User: What is the target, and where does this 90-residue minibinder sit on it?

Target sequence: MQIIWSDKADRILAVGVWLGPERSNWALTKEQVLNAIGELRDADIVILGGDVLSGPDKCFRDTYANWYFEPSTSCIDSDAVLASALKASSYVRNYPDDDAYFVIVTSDA

Starting binder: SLAEKFASREEFERFYRVAEEAVEKLRKVGQTDAADFVEMILSMYPAKLSPAAVVVYTLQALRKYLEKAKKEGDEEAIKVYEEALKEFRQ

Predicted complex (target, then binder):
Amino acid sequence: MQIIWSDKADRILAVGVWLGPERSNWALTKEQVLNAIGELRDADIVILGGDVLSGPDKCFRDTYANWYFEPSTSCIDSDAVLASALKASSYVRNYPDDDAYFVIVTSDA
Amino acid sequence: SLAEKFASREEFERFYRVAEEAVEKLRKVGQTDAADFVEMILSMYPAKLSPAAVVVYTLQALRKYLEKAKKEGDEEAIKVYEEALKEFRQ
Repeated sequence: MQIIWSDKADRILAVGVWLGPERSNWALTKEQVLNAIGELRDADIVILGGDVLSGPDKCFRDTYANWYFEPSTSCIDSDAVLASALKASSYVRNYPDDDAYFVIVTSDA
Repeated sequence: SLAEKFASREEFERFYRVAEEAVEKLRKVGQTDAADFVEMILSMYPAKLSPAAVVVYTLQALRKYLEKAKKEGDEEAIKVYEEALKEFRQ
């Protein structure tokens, strides 16, 4: 199996819809991504950002909506992990389309 | 502001143009490795990289090469990196 981010991050994100080998990532529903954000946080994995897609899942369209997290230092620590998860979940919870899909950009754990 | 958190195509296209301008300025001051790397990131959009990935990777690269320029005392390069990083925050 080819690793996209890390063995652990990939297992967490693979609950979503695979976007194909070119994009090499997964699109998650609101419920799925909120759960994944919690699991990534608990795994000490920083969430660097994400994108929003509109569906349906076989016709995903880029909305260009996105967020990113800038760590305050080059070292990833527990404060950065927590802050990145809070930013991600806040963005997702406040996104106005409950039927949107979310694609996570993370770092190697 | 609030609207930037749900970015538009126009805001991403502005980021992309600022990054392209940074590539040109970096080449002019001899920062060829940084210019080549950022240009590679931009060329992977839209097929391989999403808007968020382009933003994240470009910013990380520019910050990394800025630190290298600071260690080398390359003041002309430092100005270019810092100007670009400031401009993205518009």

Advisor: The target is an Immunity protein 40 domain-containing protein from the Rhizobium/Agrobacterium group. The site spans its strand segments Leu48 to Asp51 and Asn66 to Phe69, neighboring loops, and a helix bearing Tyr91 and Asn94. The binder's fourth helix lies across the strands, while its first reaches toward that target helix. Every structure and binding outcome here is a computed prediction, and none is a laboratory measurement.

User: Each round is compared with the template, the best design so far. What does A7G do to the starting binder?

Advisor: Binder Ala7 sits in a loop, grazing target Tyr64, Ala65 and Asn66. The substitution is computed to be highly favorable, and this variant becomes the template. Gly7 keeps those light contacts, while binder Phe6 gains backbone hydrogen bonds to target Tyr91 and the backbone of Asn66. Glycine's small size and flexibility probably let the main chain settle against the target.

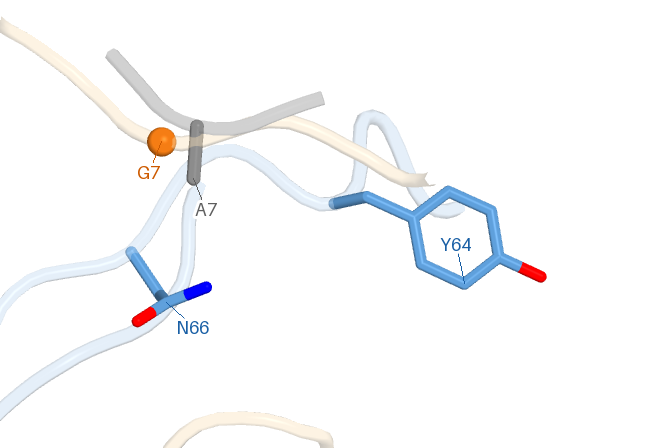
A7G beside target Tyr64 and Asn66, with the old side chain in gray, the new residue in orange and target residues in blue. Each close-up shows one of several predicted models, with close polar atoms joined by dashes; the text follows the consensus of the predictions, so the two can differ.

User: What about A52L?

Advisor: Binder Ala52, in helix 4, rests against target Gly50 and makes a backbone hydrogen bond to Asp51. Leucine is computed to be strongly unfavorable, so alanine stays. The variant cannot be placed reliably on the target. The helix runs close to the strand here, and leucine is probably too long for the gap.

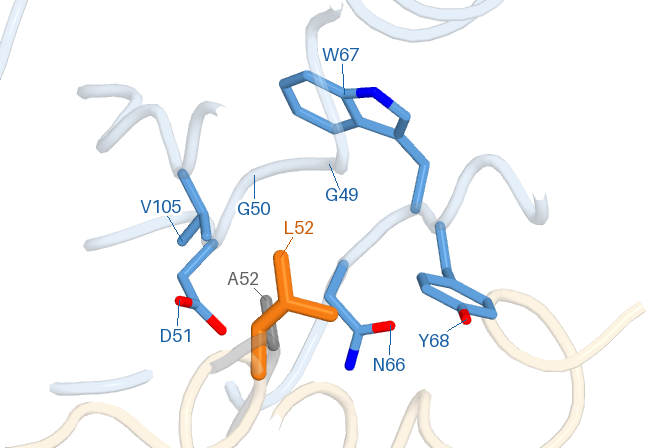
A52L with target Gly49, Gly50, Asp51, Asn66, Trp67, Tyr68 and Val105.

User: How does E67G fare?

Advisor: Binder Glu67, farther along helix 4, only brushes target Ser74. The change is computed to be neutral and is not kept. Gly67 has no lasting target contact, which suggests that this peripheral touch contributes little.

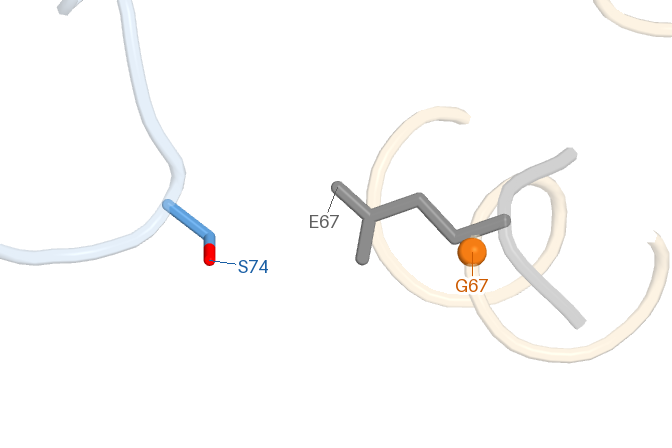
E67G near target Ser74.

User: And Y45I?

Advisor: Binder Tyr45 is a loop residue in light contact with target Tyr64. Replacing it is computed to be unfavorable, so tyrosine remains. Ile45 makes no steady target contact, and although binder Phe12 now meets Tyr64, binder Pro46 loses its backbone hydrogen bond to target Arg23. The aromatic ring may help hold the loop in position for that bond.

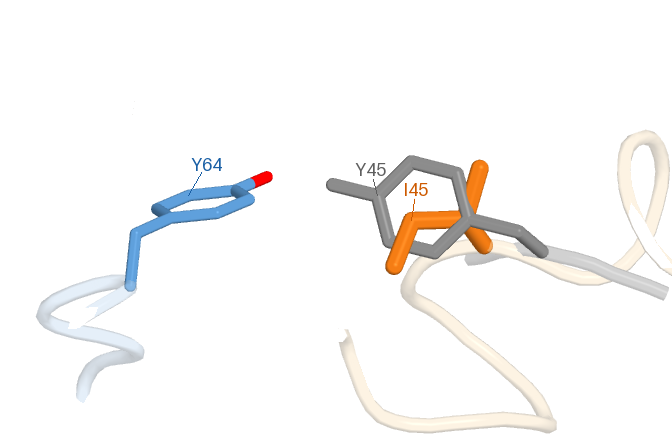
Y45I beside target Tyr64.

User: What happens with S50D?

Advisor: Binder Ser50, in the loop before helix 4, hydrogen bonds to target Asp51. Aspartate is computed to be very unfavorable and is set aside. No dependable binding arrangement emerges. The likely cause is repulsion, since a hydroxyl that can donate a hydrogen bond to Asp51 gives way to a second negative charge.

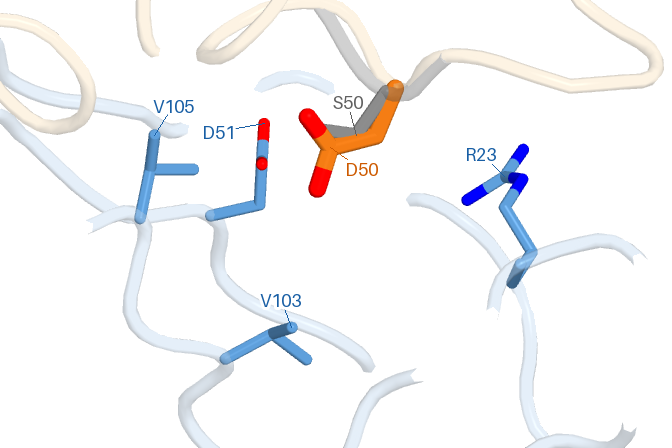
S50D laid onto the earlier design's pose, with target Arg23, Asp51, Val103 and Val105.

User: What does A52E do?

Advisor: Binder Ala52 again starts against target Gly50, its backbone bonded to Asp51. This round is computed to be unfavorable by a wide margin, leaving the template unchanged. The binder's placement becomes uncertain. Glutamate would presumably crowd the strand while burying a negative charge near target Asp51.

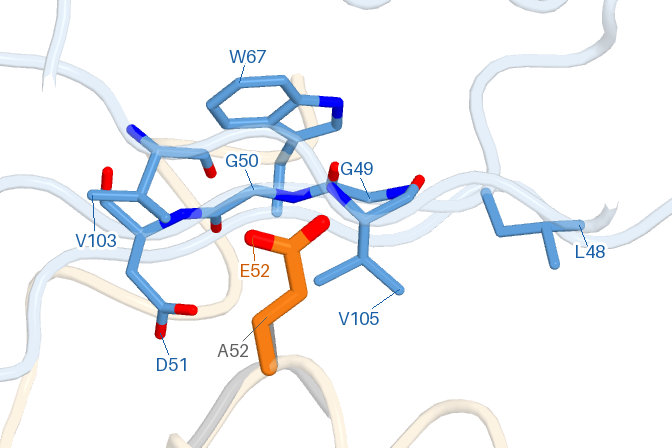
A52E laid onto the earlier design's pose, with target Leu48 to Asp51, Trp67, Val103 and Val105.

User: How about G7T?

Advisor: Binder Gly7 lies lightly against target Tyr64, Ala65 and Asn66. Threonine is computed to be unfavorable, and glycine is retained. Thr7 still grazes Tyr64 and Ala65, but binder Phe6 loses its backbone hydrogen bonds to target Asn66 and Tyr91. They are also absent with alanine, suggesting that even a small side chain hinders the backbone's approach.

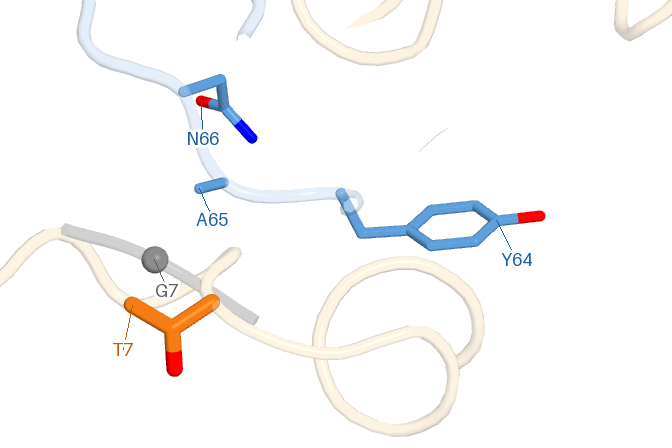
G7T with target Tyr64, Ala65 and Asn66.

User: What is predicted for R9E?

Advisor: Binder Arg9, in helix 2, leans against target Tyr64. The charge reversal is computed to be unfavorable, so arginine stays. Glu9 still meets Tyr64, and binder Ser50 adds packing against target Asp51, so the contacts do not explain the result. One possibility is that a negative charge is poorly suited to a site containing target Asp51 and Asp62.

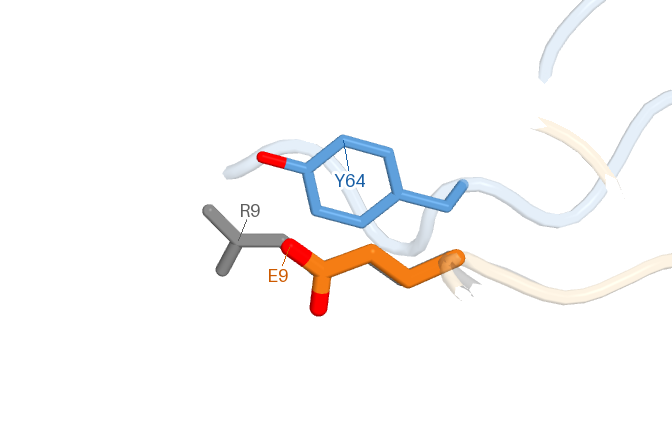
R9E beside target Tyr64.

User: And G7L?

Advisor: Binder Gly7 skims the target from Tyr64 to Asn66. Leucine here is computed to be strongly unfavorable and is not adopted. The prediction gives no trustworthy pose from which to read contacts. A bulky side chain probably blocks the close backbone approach that glycine allows.

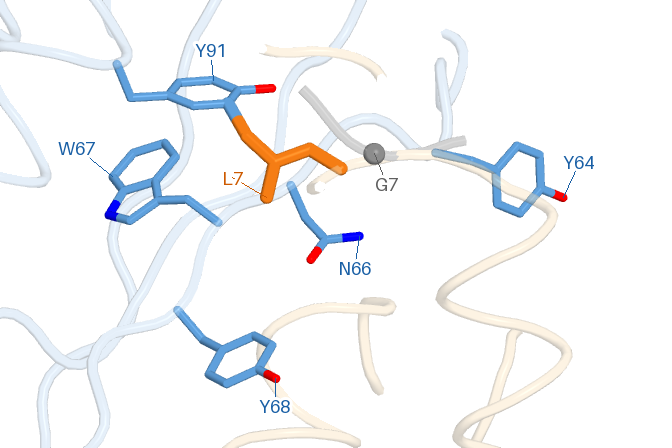
G7L with target Tyr64, Asn66, Trp67, Tyr68 and Tyr91.

User: What comes of A53L?

Advisor: Binder Ala53, in helix 4, makes glancing contact with target Asp51 and Val105. The substitution is computed to be highly unfavorable, and the template keeps alanine. Leu53 does pack against Val105, so the contacts alone do not account for the drop. Its bulk may keep the helix from seating closely.

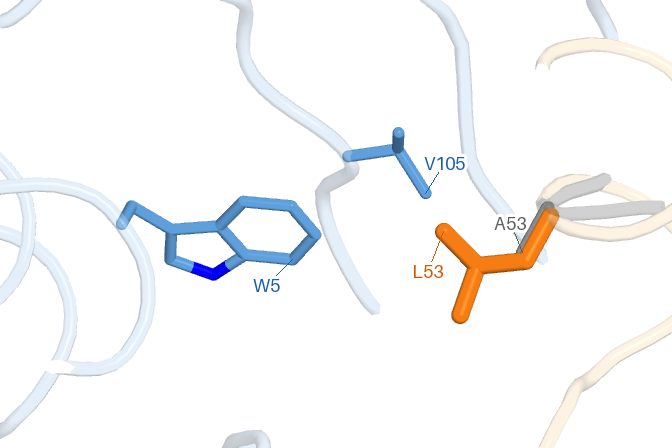
A53L with target Trp5 and Val105.

User: How does F88I compare?

Advisor: Binder Phe88, in helix 5, has no consistent contact with the target. Isoleucine is computed to be favorable and joins the template. Ile88 just reaches target Tyr68. Elsewhere, binder Val56 gains packing against target Val105, and binder Arg63 gains hydrogen bonds to the backbone of target Pro71 and Ser72. The benefit may be indirect, with a smaller hydrophobic residue letting helix 4 adjust.

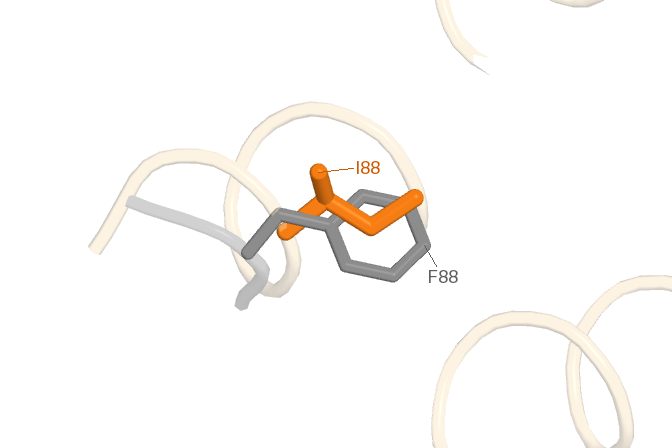
F88I, with no target residue close enough to be drawn.

User: What about Q60L?

Advisor: Binder Gln60, in helix 4, brushes target Leu48. The computed outcome is essentially unchanged, so glutamine stays. Leu60 sits more fully against Leu48, binder Val56 trades target Val105 for Tyr68, and binder Tyr57 picks up Val105. However, binder Arg63 loses its bond to target Ser72, and the gains and losses may cancel.

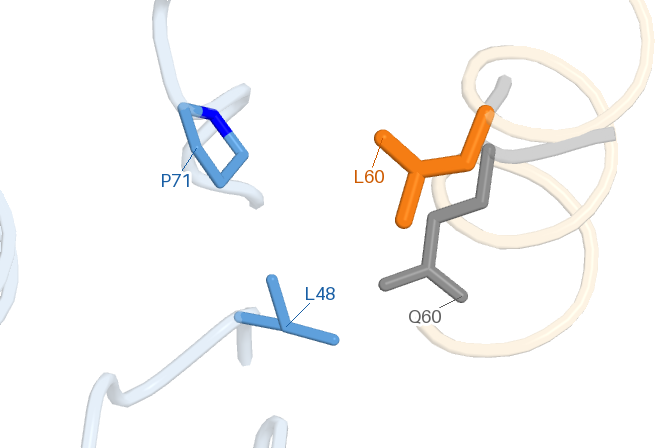
Q60L with target Leu48 and Pro71.

User: What does F15K do?

Advisor: Binder Phe15, in helix 2, makes no steady target contact. This substitution is computed to be favorable and is carried forward. Lys15 lightly touches target Tyr68, binder Val56 shifts from target Val105 to Tyr68, and binder Tyr57 meets Val105. Q60L gives the same rearrangement without a net benefit, so that alone may not explain the gain. Lysine's positive charge might also suit this acidic target.

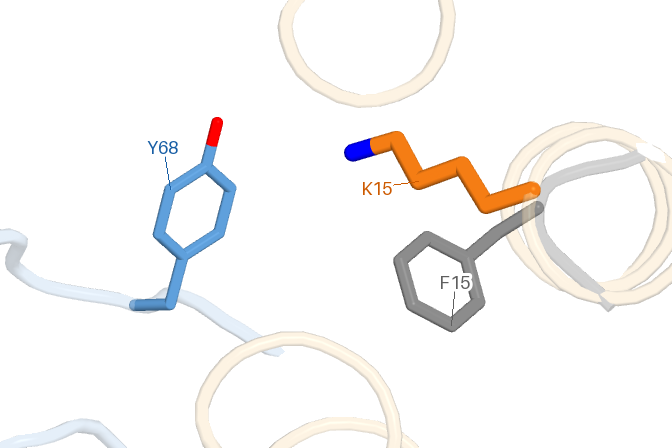
F15K near target Tyr68.

User: And S50K?

Advisor: Binder Ser50 both hydrogen bonds to and rests against target Asp51. Lysine is computed to be about equivalent, and serine remains. Lys50 lies against target Arg23, Asp51, Leu53 and Val103 and forms a salt bridge with Asp62, though repulsion from Arg23 may offset these gains. Set beside S50D, this suggests that charge matters more than size here.

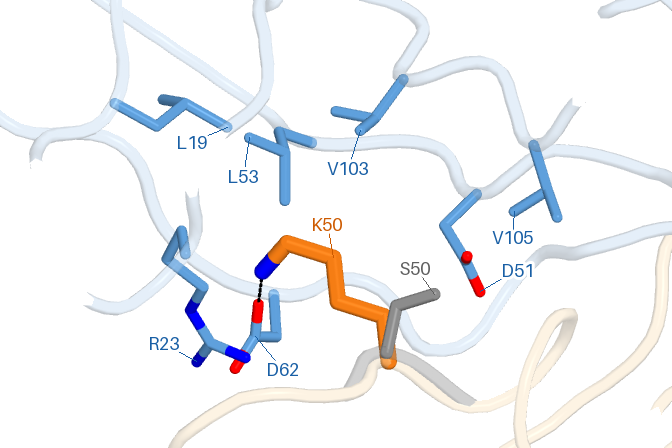
S50K with target Leu19, Arg23, Asp51, Leu53, Asp62, Val103 and Val105.

User: How does F6Y fare?

Advisor: Binder Phe6, in helix 1, nestles among target Tyr91, Asn94, Tyr95 and Pro96, with backbone hydrogen bonds to Asn66 and Tyr91. The swap is computed to be neutral, so phenylalanine stays. Tyr6 preserves all of this and adds a hydrogen bond to the backbone of target Asn94. That bond may merely repay the cost of taking the hydroxyl out of water.

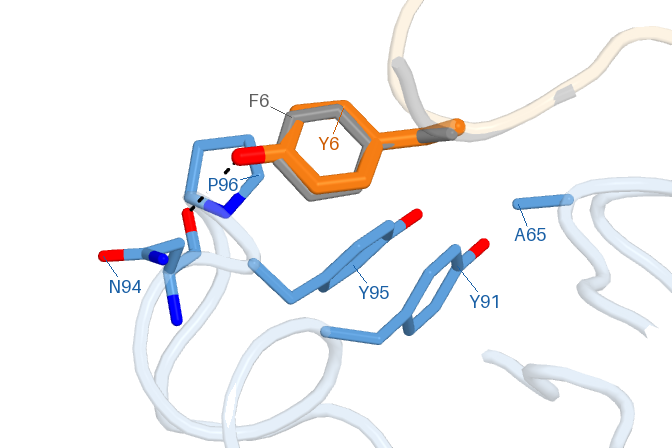
F6Y with target Ala65, Tyr91, Asn94, Tyr95 and Pro96.

User: What happens with K28E?

Advisor: Binder Lys28, in helix 2, has no regular partner on the target. Reversing its charge is computed to make little difference, and the template stands. Glu28 finds no partner either, so the position is probably too far from the interface for its charge to matter.

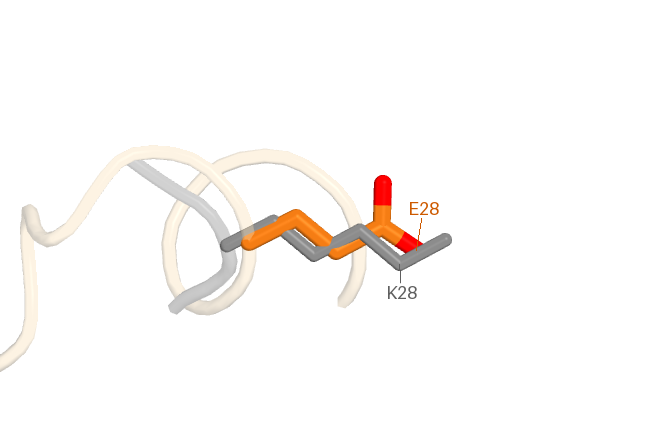
K28E, with no target residue near enough to be shown.

User: What is the outcome for R9P?

Advisor: Binder Arg9 lies against target Tyr64. Proline is computed to be very unfavorable and is left out. Pro9 keeps the Tyr64 contact, but binder Pro46 loses its backbone hydrogen bond to target Arg23. Like glutamate, proline removes the positive charge, and its rigid ring may also distort the backbone near binder Gly7.

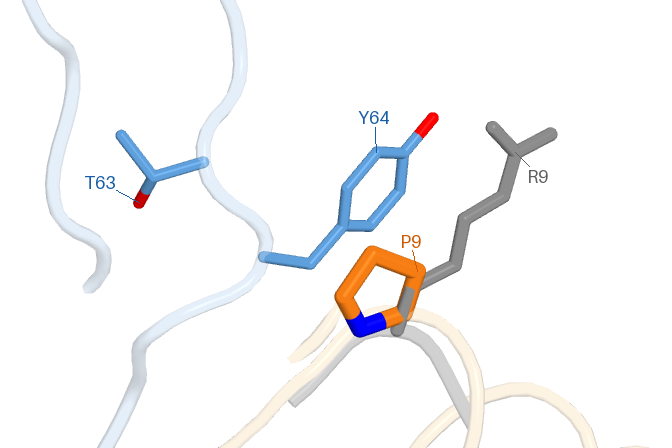
R9P with target Thr63 and Tyr64.

User: How about A52V?

Advisor: Binder Ala52 sits over target Gly50 and bonds through its backbone to Asp51. Valine is computed to be on a par with alanine, which is retained. Val52 keeps the bond and contacts target Gly49, Gly50, Asp51, Asn66, Tyr68 and Val105. Target Tyr64 gains packing from binder Phe12 and a hydrogen bond from binder Tyr45, while binder Tyr57 loses target Val105. The space apparently admits compact valine but not the longer leucine or glutamate.

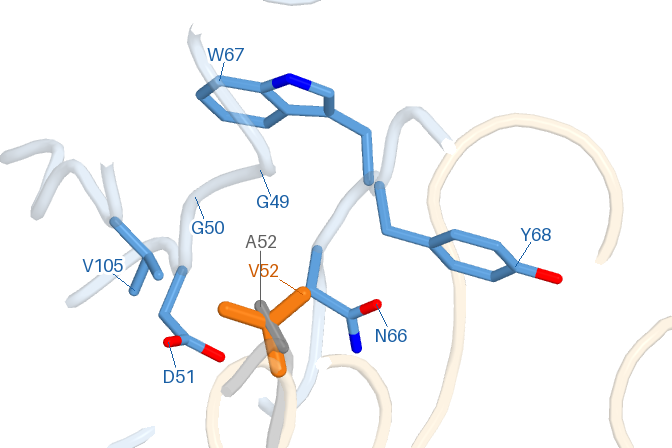
A52V with target Gly49, Gly50, Asp51, Asn66, Trp67, Tyr68 and Val105.

User: And P51T?

Advisor: Binder Pro51 begins helix 4, against target Tyr64. This round is computed to be neutral, so proline stays. Thr51 keeps that contact and hydrogen bonds to target Asp51 through both backbone and side chain, while binder Lys48 gains contact with target Glu22. The new bonds may only balance the loss of proline's rigidity.

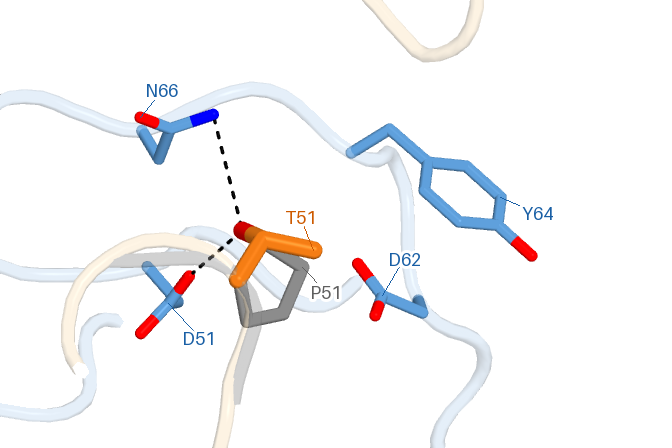
P51T with target Asp51, Asp62, Tyr64 and Asn66.

User: Which design ranks best overall?

Advisor: The variant carrying A7G/F15K/F88I ranks best. It is computed to be far more favorable than the starting binder, and its interface is predicted with confidence.

Its sequence is: SLAEKFGSREEFERKYRVAEEAVEKLRKVGQTDAADFVEMILSMYPAKLSPAAVVVYTLQALRKYLEKAKKEGDEEAIKVYEEALKEIRQ

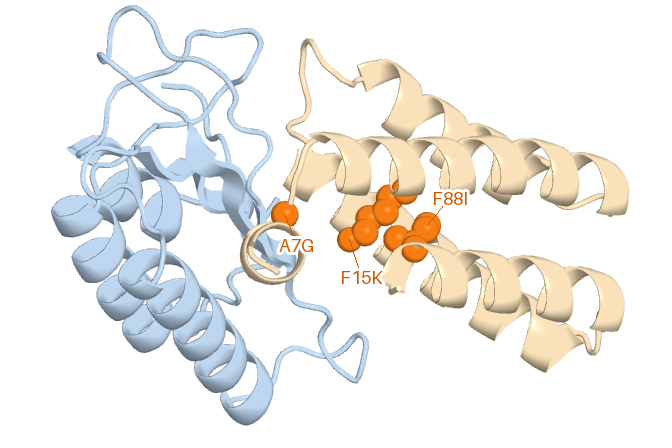
The whole final complex, with the target in pale blue, the binder in pale orange and side chains that differ from the start as orange spheres.

User: What does this target want from a binder?

Advisor: The predictions favor a close backbone approach in two places. One pairs an aromatic ring at binder position 6, phenylalanine or tyrosine, with glycine at 7, so that the ring meets target Tyr91 and Asn94 to Pro96 while the backbone bonds to Asn66. The other is the start of helix 4, with alanine or valine at 52 over target Gly50, and alanine at 53. Just before them, serine or lysine suits position 50 beside target Asp51, and proline or threonine suits 51.

In the best model, binder Val55, Val56, Tyr57 and Leu59 cover the hydrophobic patch of target Leu48, Tyr68 and Val105, while binder Arg63 and Arg89 form salt bridges with target Glu70, although no round varies these positions. Around them, the predictions favor Arg9, Lys15, Tyr45 and Ile88 in the binder. They disfavor acidic residues at 9, 50 and 52, proline at 9, isoleucine at 45, and above all a side chain as bulky as leucine at 7, 52 or 53.